Designing a minibinder for a UvrD-like helicase domain

The target is a UvrD-like helicase C-terminal domain-containing protein from Pseudomonadota.

Target sequence: MTPHEIGVFVRSEAELERARAVVTQSGCPCKWLDAHVETRHGHLSIGTMHLAKGLEFRAVAVMACDDEVIPSQSRIETVTEDSDLEEVYNTERHLLYVACTRARDHLMVSGVEPASEFLDDLEPVR

Starting binder: QESLSALAFLFRRIKVGKQKFYVAIKTANPSVKVTISVNDDGDVVVDVEDDDDDDKKLKILAKLLALYLNLSSQ

The predicted pose of the binder on its target:
């Protein structure tokens, strides 16, 4: 078993509680990523999407990609100009892209409908 | 339930109980077959069929997905 080659990511800490329940029930040893962003041998890595940059996994699960979760509603609600809103959307879309591209071999993405509009980026064109 | 083949991209919307989910699976291994089904107890089962030694990581992902779908549908 090679759990250290697996990463699990959610958008923010609010979603980590549900991800914790999933990982706990799986029985897989895990490391909760923090600011040091280090993996541990024999341990699945779990954290928020902003921690995924600079890591590499063979397999990644991205969970809770719901419409109300990503893009972050708190970021959107603080915007007062259209150009700032576009920047928030672009930054949030990039977070998902980075998390998904940490997967070398296998990627699973899931969300509760209504799902994030950003998941359209995962569908093949036409 | 129908079997789903996980080649380059698999994109499904599935219903578990009264809850609807989006699921996307992408794999570099073209021989992998991933099946998502609901058993008689209403639990989601995600099966991976593969003759490659590297499929253990995908089986762990499938277990995580099944647990996520089951816990989120409650």
């Amino acid at each position: 078993m090679t759990p250290h080659e697996i990463g699990v990511f959610v958008r923010s800490e609010a979603e980590l509680e549900r991800a914790r329940a999933v990982v706990t029930q799986s029985g897989c040893p895990c490391k909760w990523l923090d600011a040091h962003v280090e993996t541990r041998h024999g341990h699945l890595s779990i954290g928020t999407m902003h921690l995924a940059k600079g890591l590499e996994f063979r397999a990644v699960a991205v969970m809770a990609c719901d419409d109300e979760v990503i893009p972050s509603q708190s970021r959107i609600e603080t915007v007062t100009e259209d150009s700032d809103l576009e920047e928030v959307y672009n930054t949030e879309r990039h977070l998902l892209y980075v998390a998904c591209t940490r997967a070398r071999d296998h990627l699973m993405v899931s969300g509760v409908e209504p799902a994030s509009e950003f998941l359209d980026d995962l569908e093949p064109v036409r | 339930q129908e079997s789903l083949s996980a080649l380059a991209f698999l994109f499904r919307r599935i219903k578990v109980g009264k809850q609807k989910f989006y699921v996307a699976i992408k794999t570099a291994n073209p021989s992998v077959k991933v099946t998502i089904s609901v058993n008689d107890d209403g639990d989601v089962v995600v099966d991976v069929e593969d003759d490659d030694d590297d499929d253990k990581k995908l089986k762990i992902l499938a277990k995580l997905l099944a647990l996520y779908l089951n816990l989120s549908s409650q």

All structures here are computed, so every effect on binding is a prediction rather than a measurement.

1. What do A24V and S72Y do to the starting binder, our first baseline? Predicted binding stays about the same, so neither edit is kept. Binder V24 retains its backbone hydrogen bond with target V109 and reaches target L122. Binder Y72 trades a hydrogen bond to target R18 for packing against R18 and V112.

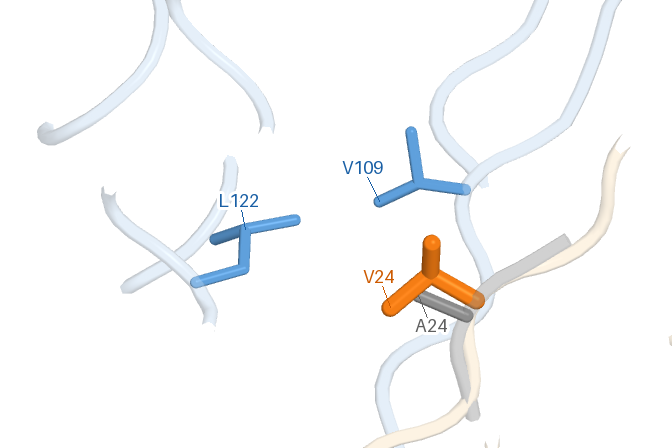
A24V beside target V109 and L122, with the old side chain gray, the new one orange and target residues blue. These views use one predicted model apiece and draw its polar contacts as dashes; the text follows the consensus of the predictions, so the two can differ.

2. How does a design with F11Y and K26R fare? Expected affinity is essentially unchanged, and the baseline stays. Both edits preserve the chemistry and contacts: binder Y11 still rests against target E123, and binder R26 still pairs with target L107 through the backbone.

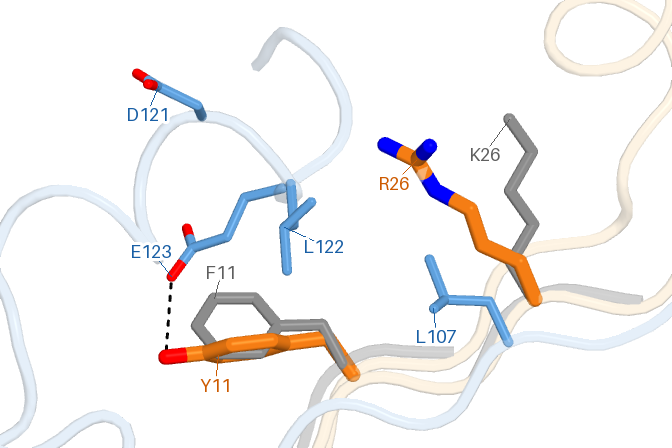
K26R and F11Y with target L107, D121, L122 and E123.

3. What follows from Q19A, L61E and L67A? They are predicted to weaken binding greatly and are dropped. Binder L61, on the helix, sits against target A59, V60, A61, H106 and M108. Glutamate loses V60, A61 and H106, and its charge probably suits this largely nonpolar patch poorly. Binder A19 also loses target V112, and binder A67 shifts from target S26 toward V22, so the cost may be shared.

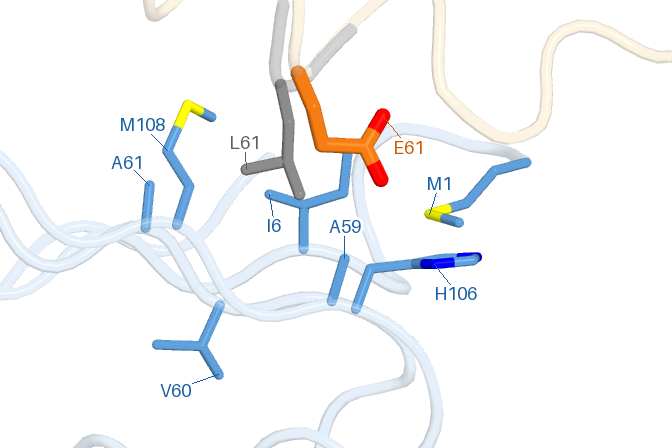
L61E among target M1, A59, V60, A61, H106 and M108.

4. What about R13F, D54E and L61F? This design is expected to reduce affinity sharply, so the baseline stands. The first two edits remove salt bridges to target E113 and R58, respectively. Binder F61 remains nonpolar but loses target M108 and touches I6. Either the missing charge pairs or the bulkier ring could be responsible.

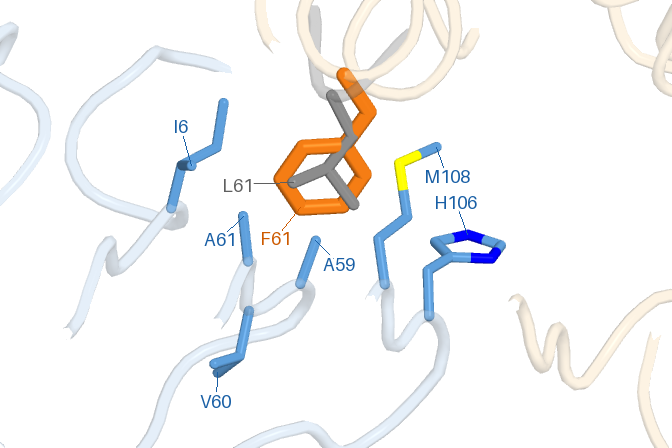
L61F with target I6, A59, V60, A61, H106 and M108.

5. How does L61F do alongside A28E and L67Y? Predicted binding is again far weaker, and nothing carries forward. Binder F61 loses target A61 and M108 while gaining L107, hinting at a poor fit. Binder E28 brings a like charge near target D105, which may also hurt, although binder Y67 adds a hydrogen bond to the backbone of target Q25.

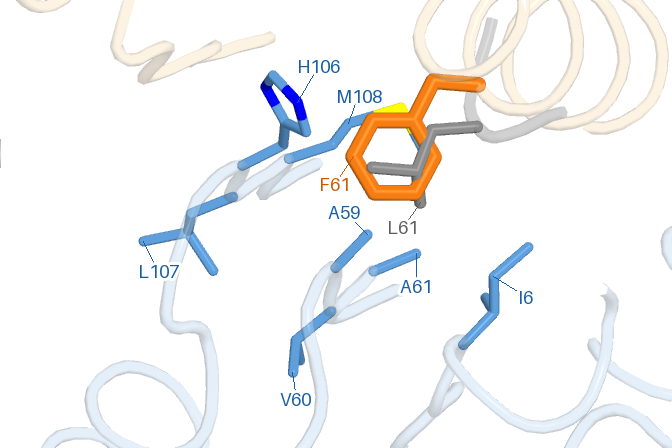
L61F near target A59, V60, H106, L107 and M108.

6. What happens with Y22L, T27N and L67I? Modelled affinity hardly moves, leaving the baseline in place. Binder L22 loses tyrosine's hydrogen bond to the backbone of target L119 but still packs against A115 and L119. Binder N27 gives up the hydrogen bond to target H106, and binder I67 gains target V22. Neither lost bond appears essential here.

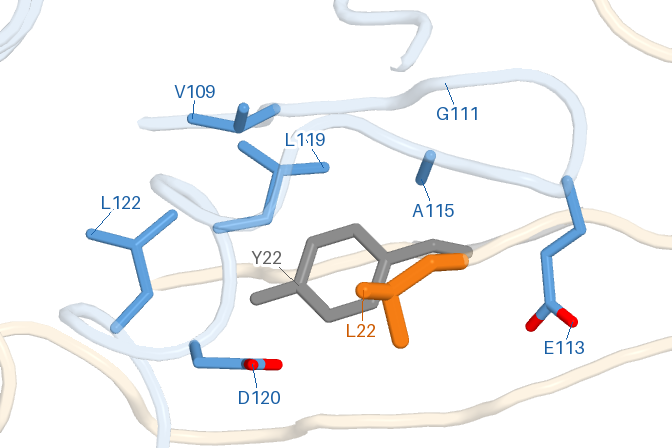
Y22L beside target G111, A115 and L119.

7. Where do V23F, A24W and Y68L lead? Together they are predicted to weaken binding severely and are discarded. On the binder's strand, F23 gains target S110, and W24 spreads across target V109, L122, E123 and P124. Binder L68 loses target A64 and S110, including a hydrogen bond to the A64 backbone. Tryptophan may be too large, or position 68 may need a polar group.

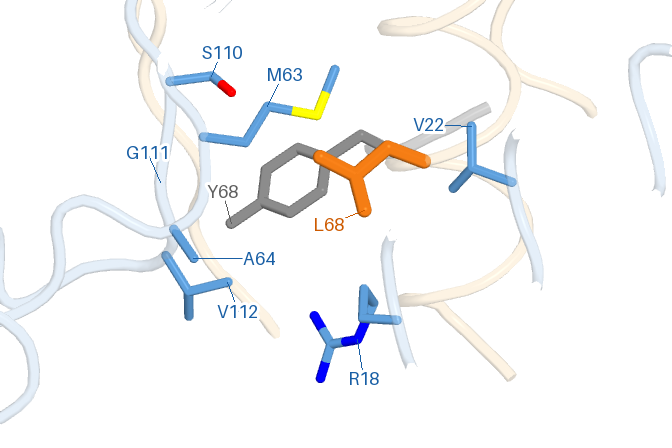
Y68L with target R18, V22, M63, A64 and S110.

8. What is the effect of L61Q and L65T? Expected affinity falls steeply, so the baseline holds. Binder Q61 hydrogen-bonds to the backbone of target V60 and H106 but loses A61, while binder T65 still touches target M108. The new bonds probably do not repay the cost of moving polar groups out of water onto this surface.

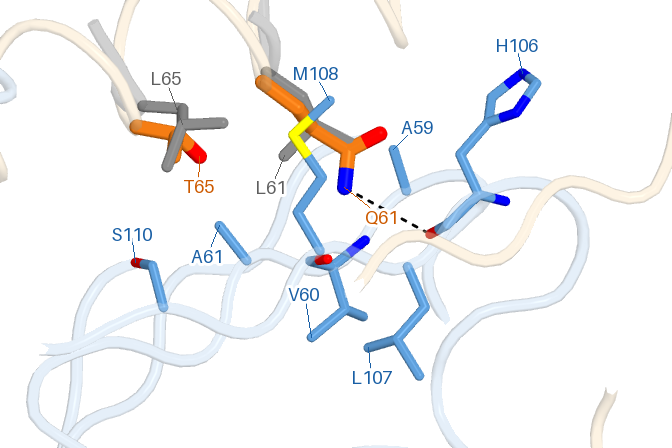
L61Q and L65T facing target V60, A61, H106 and M108.

9. How do E2P, L67I and Y68E compare with the baseline? They are predicted to strengthen binding, and this design becomes the baseline. Binder E68 hydrogen-bonds to target S110 and keeps V22 and M63, while releasing R18 and A64. Binder I67 adds target V22, and binder P2 makes no lasting contact in this model. The new bond may help, but no edit is tested alone.

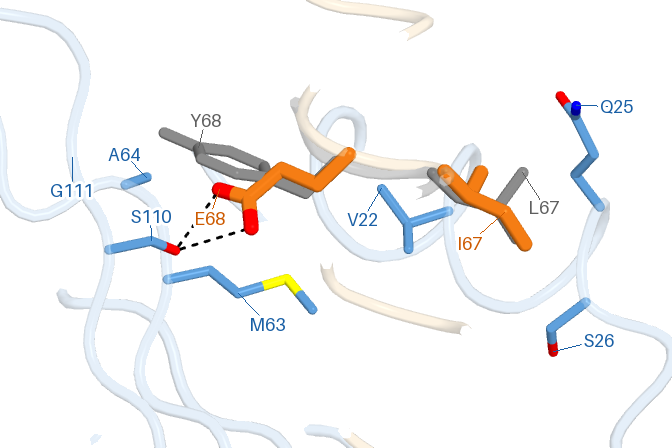
Y68E and L67I with target V22, Q25, S26, M63 and S110.

10. What comes of F9Y and A24I? The pair is expected to enhance affinity and joins the baseline. Binder F9 has no persistent contact in the previous baseline, whereas Y9 lies against target L122, E123 and P124. Binder I24 keeps its backbone bond with target V109 and adds L119 and L122. Together they plausibly cover these nonpolar leucines better.

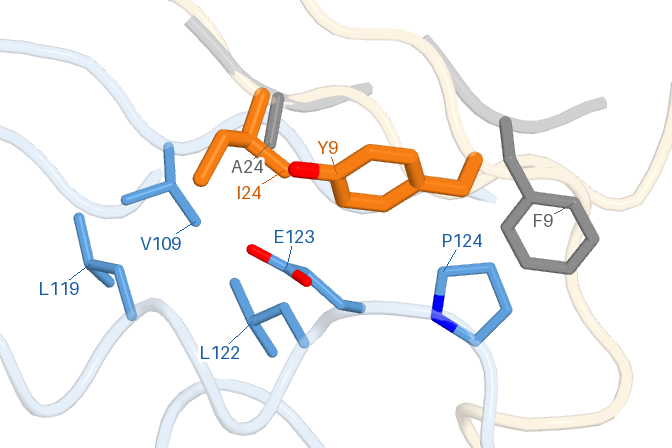
A24I and F9Y with target V109, L119, L122, E123 and P124.

11. What do T27S and K57H bring? They are predicted to weaken binding and are not kept. Binder H57 replaces lysine's salt bridge to target E5 with a hydrogen bond, but also removes a positive charge beside target R58. Binder S27 retains its hydrogen bond to target H106. Elsewhere, binder Y9 loses target L122 and binder L4 leaves target C100 and T101. The contacts give no single clear cause.

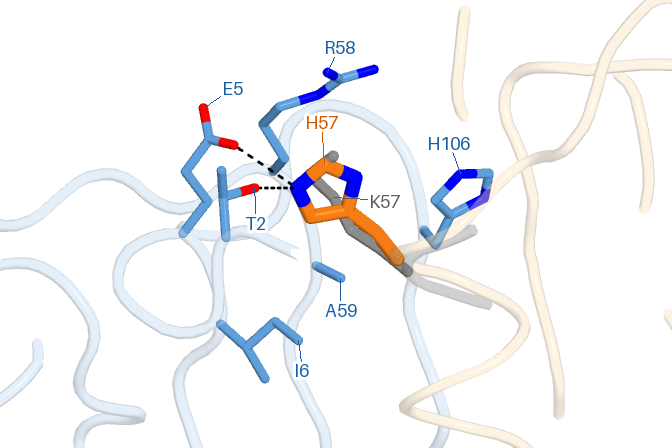
K57H near target E5, I6 and R58.

12. What if K57H is paired with S3P instead? Predicted affinity is about level with the baseline, which stays. Binder position 3 has no stable target contact before or after. Binder H57 again hydrogen-bonds to target E5 and now touches T2. Losing the attraction to target E5 may be offset by less repulsion from R58.

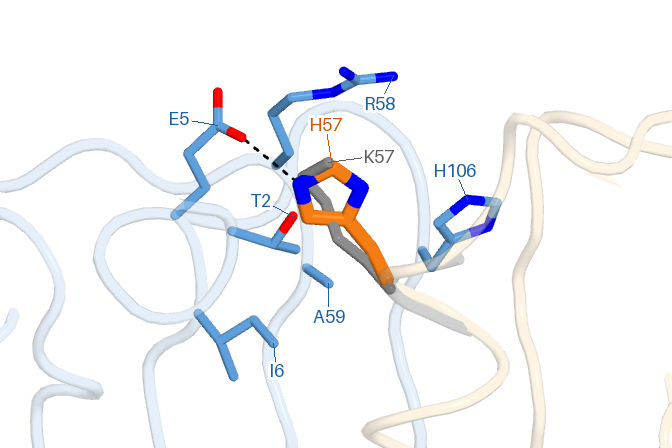
K57H beside target T2, E5 and R58.

13. And K57H with L4I and N29E? No real change in binding is expected, and the edits are left behind. Binder I4 keeps target T101 but loses C100, binder E29 stays unengaged, and binder H57 again hydrogen-bonds to target E5. Histidine thus seems tolerated, pointing to T27S or the combination in design 11, although design 6 tolerates T27N.

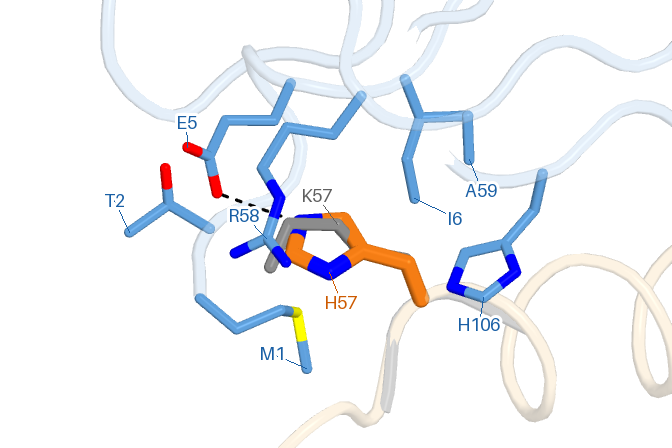
K57H with target E5, I6, R58 and A59.

14. How do Y22W, K57R and L61N play out? They are expected to reduce affinity, so the baseline remains. Binder R57 preserves lysine's contacts, making the other edits likelier causes. Binder W22 loses much of tyrosine's reach, including target C65, S110 and L119. Binder N61 hydrogen-bonds to the backbone of target V60 but packs only against M108.

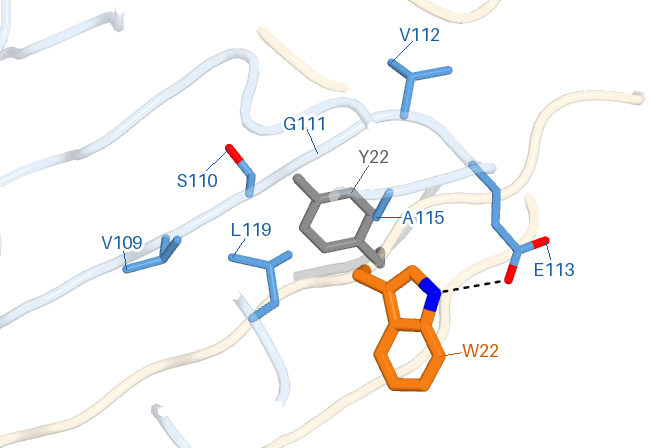
Y22W among target S110, G111, E113, A115 and L119.

15. What results from Y9F, V23Y and L58F? The design is predicted to weaken binding greatly and is set aside. Binder F9 keeps target L122, E123 and P124, binder Y23 only grazes the target, as valine does, and binder F58 adds target M108 to H106. These contacts do not explain so large a loss.

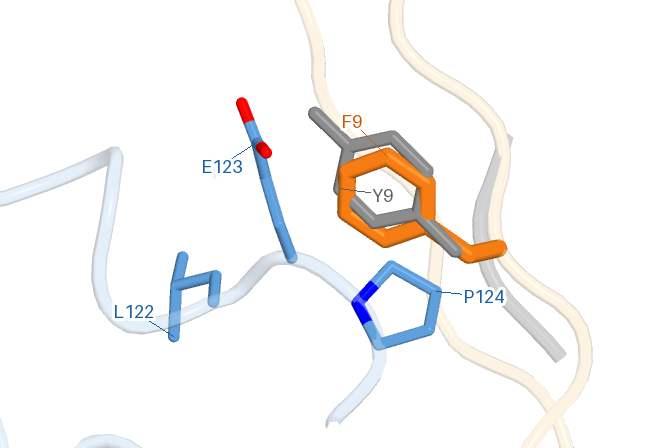
Y9F against target L122, E123 and P124.

16. What do P2S, Y9F and I67L change? Expected affinity is reduced, and the baseline is retained. Binder S2 loses the contact that P2 makes with target R104 in the current baseline, binder F9 loses target L122, and binder L67 loses target V22. Any of these packing losses could contribute.

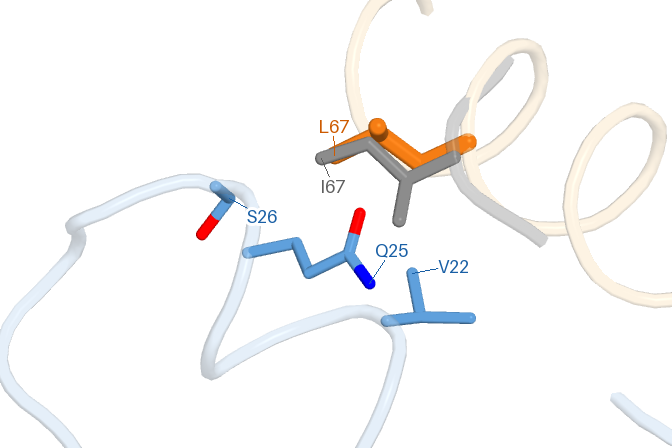
I67L beside target V22, Q25 and S26.

The best overall is design 10, which carries E2P, F9Y, A24I, L67I and Y68E and is predicted to bind far more strongly than the starting binder.

Final sequence: QPSLSALAYLFRRIKVGKQKFYVIIKTANPSVKVTISVNDDGDVVVDVEDDDDDDKKLKILAKLLAIELNLSSQ

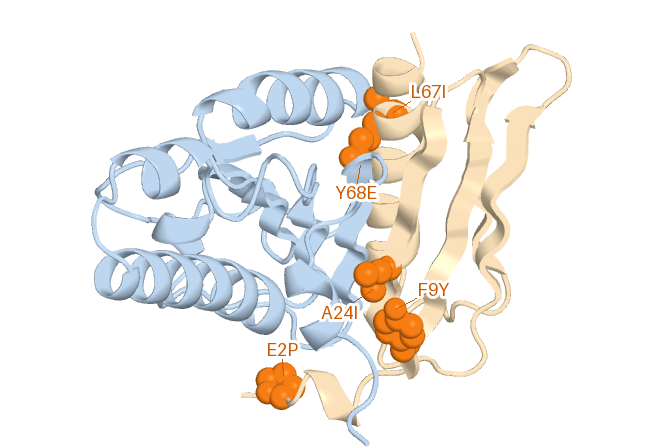
The final complex, with the target pale blue, the binder pale orange and side chains that differ from the start as orange spheres.

For this target, the predictions favor a binder that pairs a strand with the target's backbone and lays a helix alongside. Binder K20, Y22, I24, K26 and A28 supply the backbone hydrogen bonds. Binder I24 and Y9, favored as a pair, cover the surface around target L122. Binder position 22 accepts tyrosine or leucine, while tryptophan at 22 or 24 appears only in designs with weaker predicted binding.

On the binder's helix, the predictions favor leucine at 61, with nonpolar neighbors at 60, 64 and 65. Every design with a charged, polar or aromatic residue at 61 fares worse, though always with other edits present. Binder I67 against target V22 and binder E68 bonded to target S110 are favored together with binder P2, and binder position 57 tolerates lysine or histidine. Avoid adding bulk or hydrogen bonds for their own sake: on these largely nonpolar surfaces, the models appear to prefer a side chain that fits.